A tryptophan on a strand of the target, a DUF4440 domain-containing protein from Siphonobacter, is the landmark of this binding site. The binder is an antibody Fv. Its light chain gathers around that tryptophan and a glutamate in the adjoining loop, while its heavy chain reaches from the same region onto a nearby helix.

Target sequence: MQVIEEILQHEERLRLAMIQSNVEMLDALVSDDVIVTDPAGYLLTKADDLAAHQSGQLRIESITPQEVKIKVLLETAIVFALMKLKVWVAEVAIEGLFRYTRVWHYSENRWQIVAAHISQAEEN

Starting design: VH: EVQLQESGPSLVKPSQTLSLTCSVTGVEIRAHISNWIRKFPGNKFEYMGYIFAAGLIAYNPSLKSRISFTRDTSKNQFYLKLNSVTTEDTATYYCAIGRLEIWGAGTTVTVSS VL: DVVMTQSPVSLPVSLGDQASISCRSSQSLVNERGIIALHWFLQKPGQSPKLLIYKASNRASGVPDRFSGSGSGTDFTFKISRVEAEDLGVYFCFQGITIPATFGGGTKLEIK

All structures and binding outcomes here are computed, and none has been measured. Residues are numbered sequentially along each chain, not by an antibody scheme.

## Variant 1: heavy I33Q

Heavy I33, in CDR-H1, rests against target Q57 and V89. Engineered into the starting design, which is the first parent sequence, I33Q is predicted to loosen binding and is dropped. The glutamine only grazes V89, and although contacts form elsewhere, heavy Y50 loses target V89 and heavy F52 loses target Q57. A polar amide is probably a poor substitute for hydrocarbon beside the valine.

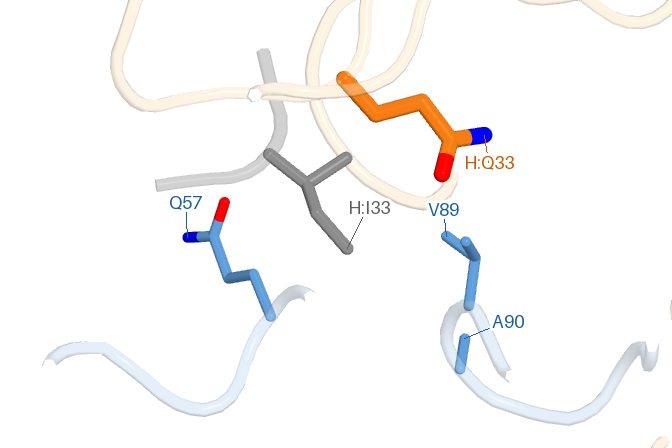
Heavy I33Q beside target Q57, V89 and A90, with the old side chain gray, the new one orange and target residues blue. Only one of the repeated predictions is pictured each time, with dashes for its possible hydrogen bonds; the text follows the consensus of the predictions, so the two can differ.

## Variant 2: heavy R30H + light R33Q

Heavy R30 forms a salt bridge with target D48 and touches A47 and A51 on the helix. Light R33 lies against target W88 and the like-charged R59. In the model, heavy R30H + light R33Q probably impairs binding, so the parent sequence stays. The histidine hydrogen-bonds to D48, and the glutamine keeps W88 but leaves R59. Losing the salt bridge may outweigh any relief from repulsion, though neither mutation is tested alone.

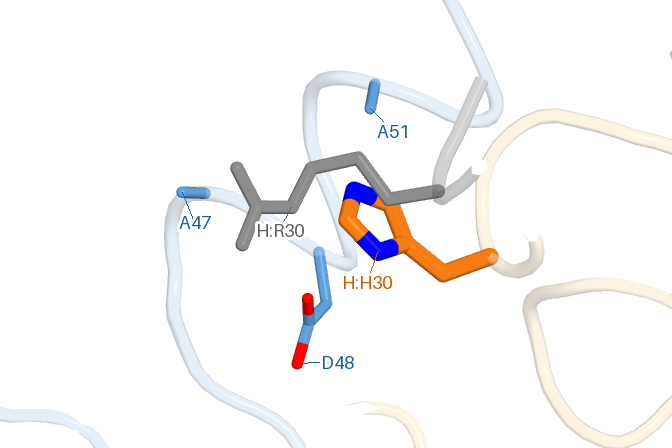
Heavy R30H with target A47, D48 and A51.

## Variant 3: heavy A31V + G55V

Heavy A31 brushes target A51 and S55, and the backbone of heavy G55 hydrogen-bonds to target D38. Should the binder carry A31V + G55V, its predicted affinity will fall sharply, and the pair is discarded. The model cannot place this variant reliably. A branched valine might crowd either position or strain the backbone at the former glycine.

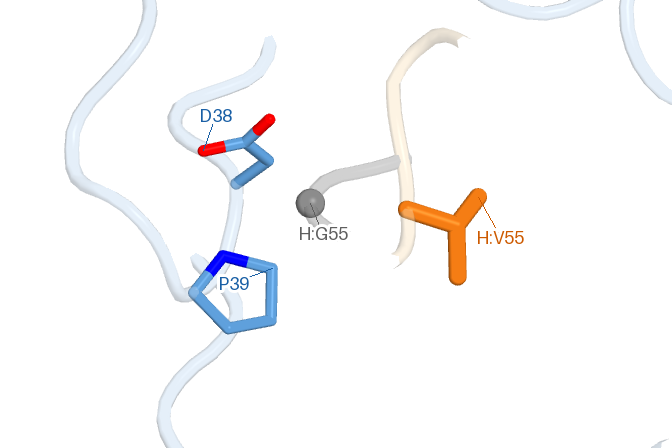
Heavy G55V with target D38 and P39.

## Variant 4: heavy A54Y

Heavy A54, in CDR-H2, makes only glancing contact with target D38, P39 and L44. Built into the parent sequence, A54Y tightens modelled binding and is carried forward. The ring settles against target L44 and L58, and the tyrosine hydrogen-bonds to the side chain and backbone of target D49. Nearby, the heavy A31 backbone gains a hydrogen bond to target S55. Tyrosine seems to suit a recess that alanine leaves empty, offering a ring to its leucine walls and a hydroxyl to the aspartate.

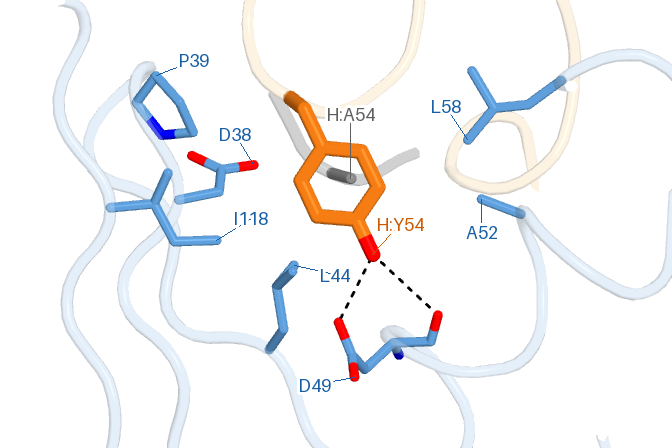
Heavy A54Y among target L44, D49, A52, L58 and I118.

## Variant 5: heavy A31K + H32Y

Heavy A31 now touches target A51 and bonds through its backbone to S55, while heavy H32 leans on target Q57 and hydrogen-bonds to it. A31K + H32Y is predicted to improve binding, and both mutations join the parent sequence. The lysine keeps the alanine's contacts. The tyrosine gives up the hydrogen bond but lies across both S55 and Q57. Broader coverage of the helix end may explain the gain, but the credit cannot be divided between the mutations.

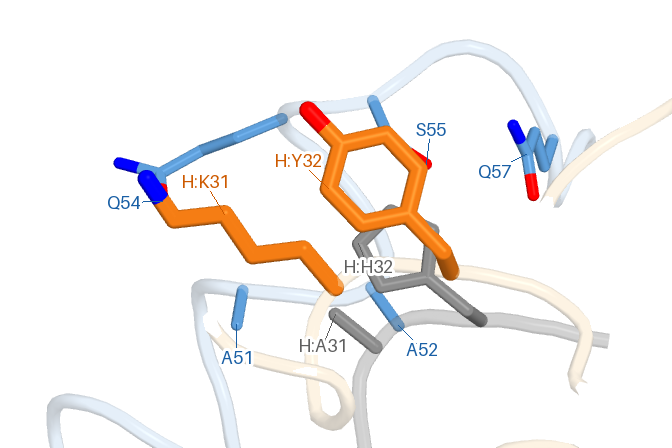
Heavy A31K + H32Y with target A51, A52, Q54, S55 and Q57.

## Variant 6: heavy E101Y

Heavy E101, in CDR-H3, has no lasting contact with the target. With E101Y in the binder, affinity is expected to fall, so the glutamate stays. The tyrosine scarcely reaches target Q57, and heavy Y32 loses its contact there. Heavy R99 and light I35 also stop packing against target E91. The larger ring may unsettle its neighbours while adding little of its own.

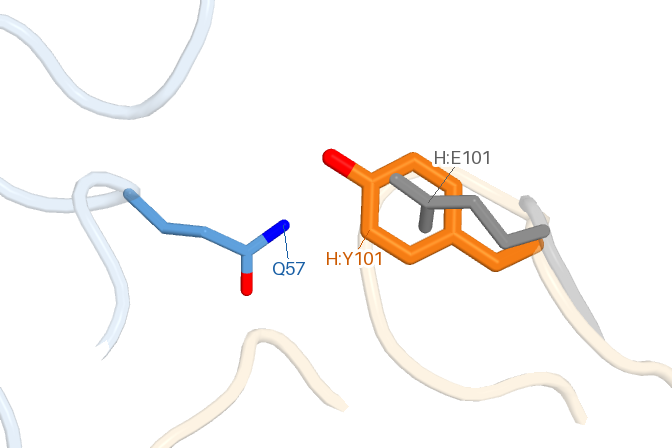
Heavy E101Y with target Q57.

## Variant 7: heavy I33L

Heavy I33 sits against target Q57 and V89, with a backbone hydrogen bond to Q57. Introduced into the parent sequence, I33L roughly preserves computed binding and is not adopted. Leucine makes the same contacts, suggesting that a similarly sized aliphatic side chain is enough. Light I35 and K55 lose their packing and salt bridge, respectively, with target E91, at no evident net cost.

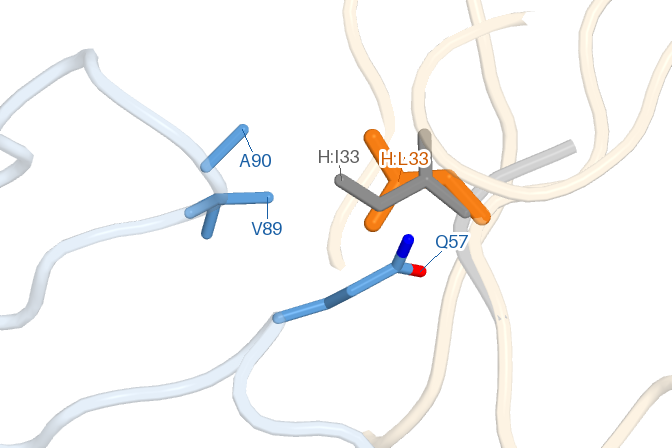
Heavy I33L with target Q57, V89 and A90.

## Variant 8: heavy Y32H + F52Y

Heavy Y32 covers target S55 and Q57, and heavy F52 nestles among target A52, Q57, L58 and V89. By prediction, Y32H + F52Y impairs binding severely, and neither is kept. No dependable bound structure emerges. Since earlier parent sequences accommodate heavy H32, suspicion falls on F52Y, which would push a hydroxyl into largely nonpolar surroundings. The paired mutations leave that unproven.

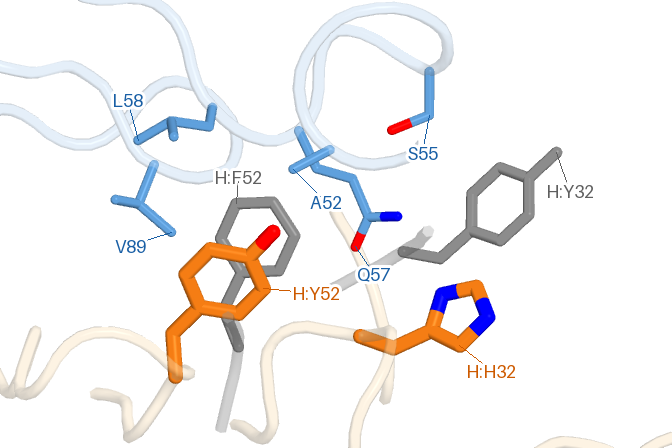
Heavy Y32H + F52Y with target A52, S55, Q57, L58 and V89.

## Variant 9: light N31F

Light N31, in CDR-L1, lies against target W88 and hydrogen-bonds to the backbone of target E91. Should the binder carry N31F, its modelled affinity will drop steeply, so the asparagine remains. The complex is too uncertain to read contacts from. Phenylalanine cannot supply the hydrogen bond and may be too bulky for the space beside the tryptophan.

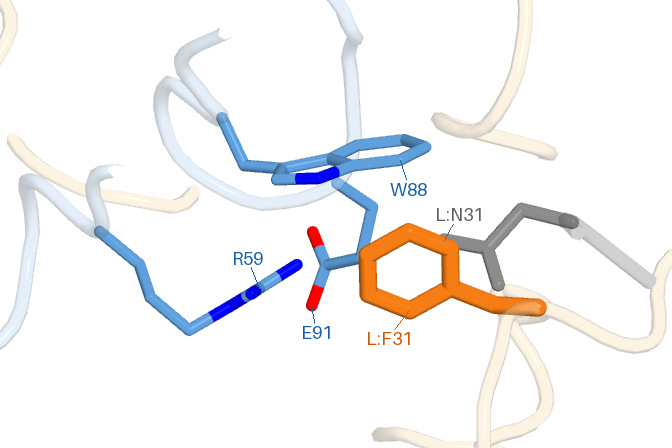
Light N31F with target R59, W88 and E91.

## Variant 10: light N31D + A37V

Light N31 links target W88 with the E91 backbone, and light A37 also touches E91. Placed in the parent sequence, N31D + A37V greatly loosens predicted binding and is rejected. The valine still touches E91, but the aspartate loses the hydrogen bond and most of its contact with W88. Heavy Y32 also comes away from target S55 and Q57. Swapping a hydrogen-bond donor for a negative charge near a glutamate is a plausible cause, although the valine may contribute.

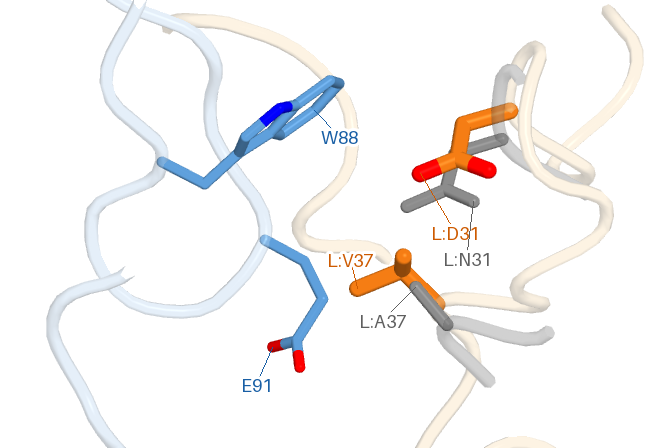
Light N31D + A37V with target W88 and E91.

## Variant 11: heavy I33H

Heavy I33 contacts target V89 and Q57, bonding to the latter through its backbone. I33H probably weakens binding a great deal, according to the model, and is set aside. The variant has no trustworthy placement on the target. Alongside the glutamine and leucine results, this suggests a position that prefers aliphatic side chains to polar ones, with a rigid ring fitting especially badly.

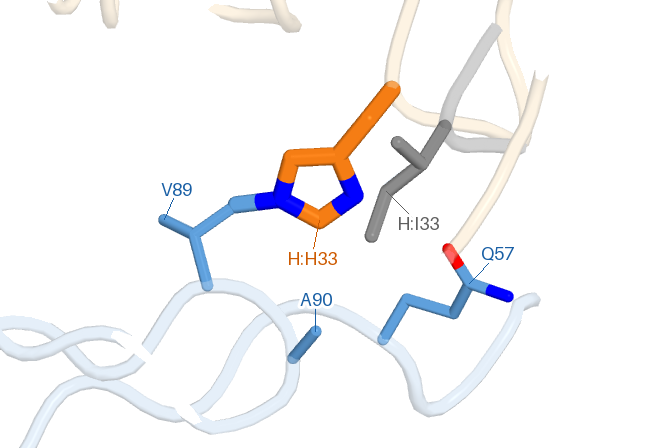
Heavy I33H with target Q57, V89 and A90.

## Variant 12: heavy G55D

In the current parent sequence, heavy G55 only skims target D38 and A40. If the binder carries G55D, its affinity is expected to hold about steady, and the glycine is retained. The aspartate rests on target P39 and A40, a gain perhaps offset by the negative charge of nearby D38. Glycine is apparently not essential in this background.

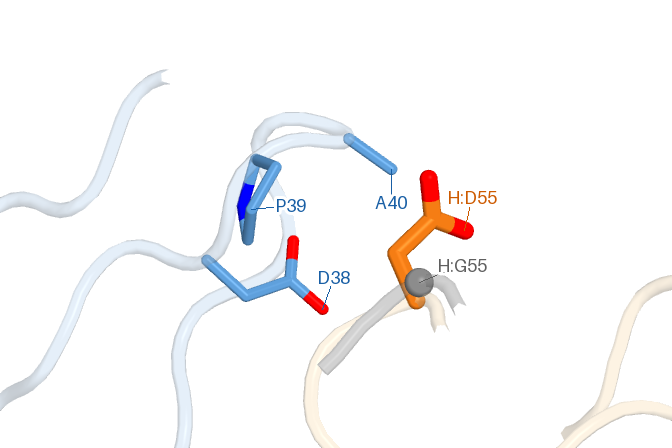
Heavy G55D with target D38, P39 and A40.

## Variant 13: light I97T

Light I97, in CDR-L3, is just within reach of target E91 and V92. Engineered into the parent sequence, I97T leaves predicted binding about the same and is not carried forward. Threonine touches these residues just as lightly, so the position is probably too peripheral for this swap to matter.

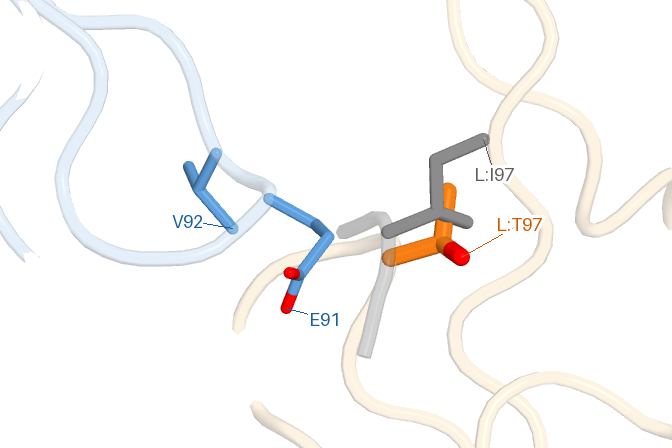
Light I97T with target E91 and V92.

## Variant 14: light A37K

The small side chain of light A37 sits against target E91. A37K is computed to impair binding heavily, and the parent sequence is unchanged. The model finds no convincing bound arrangement. Lysine complements the glutamate in charge but may lack room, particularly with the positive heavy R99 and light K55 already engaging it.

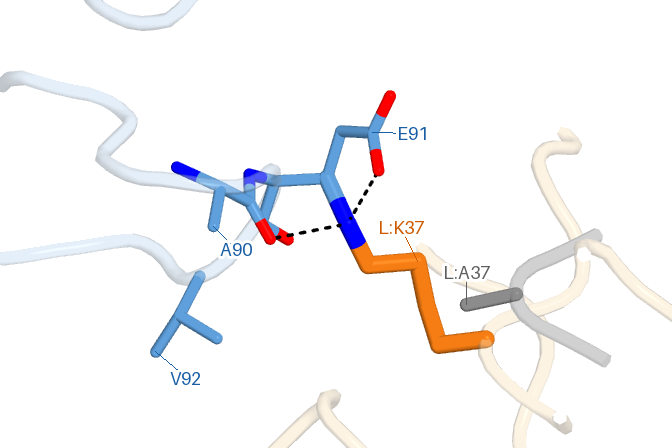
Light A37K with target A90, E91 and V92.

## The resulting design

The best design carries heavy A31K + H32Y + A54Y. It is predicted to bind far better than the starting design, with moderate confidence in the modelled interface.

Final sequence: VH: EVQLQESGPSLVKPSQTLSLTCSVTGVEIRKYISNWIRKFPGNKFEYMGYIFAYGLIAYNPSLKSRISFTRDTSKNQFYLKLNSVTTEDTATYYCAIGRLEIWGAGTTVTVSS VL: DVVMTQSPVSLPVSLGDQASISCRSSQSLVNERGIIALHWFLQKPGQSPKLLIYKASNRASGVPDRFSGSGSGTDFTFKISRVEAEDLGVYFCFQGITIPATFGGGTKLEIK

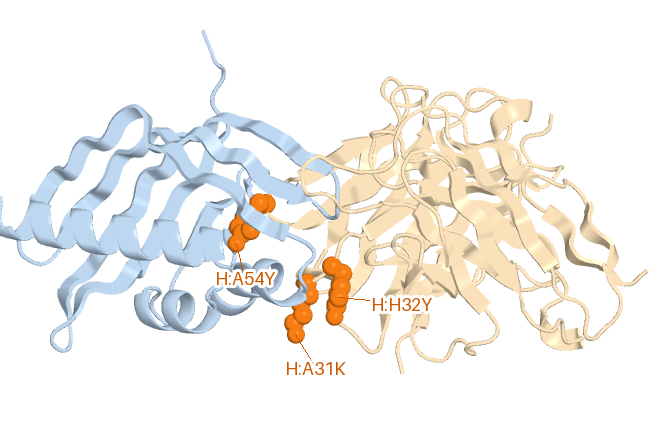
The whole final complex, with the target pale blue, the binder pale orange and the side chains that differ from the start as orange spheres.

## What the target wants

The predictions favor aromatic side chains along the target's helix and the residues just beyond it. Heavy Y54 is the clearest case, meeting target L44, L58 and I118 while hydrogen-bonding to D49. Heavy K31 and Y32 are favored as a pair over target A51, S55 and Q57. Beside target V89, heavy position 33 does best with isoleucine or leucine. Heavy F52 and the salt bridge from heavy R30 to target D48 also look worth keeping, though that evidence comes from paired mutations.

Around target W88 and E91, the models prefer a compact, neutral hydrogen-bond donor at light 31 and a small residue at light 37, with heavy R99 supplying positive charge. Heavy 55 tolerates aspartate and light 97 tolerates threonine, without gain. The predictions argue against polar side chains at heavy 33, tyrosine at heavy 101, lysine at light 37, and a bulky ring or probably an acid at light 31.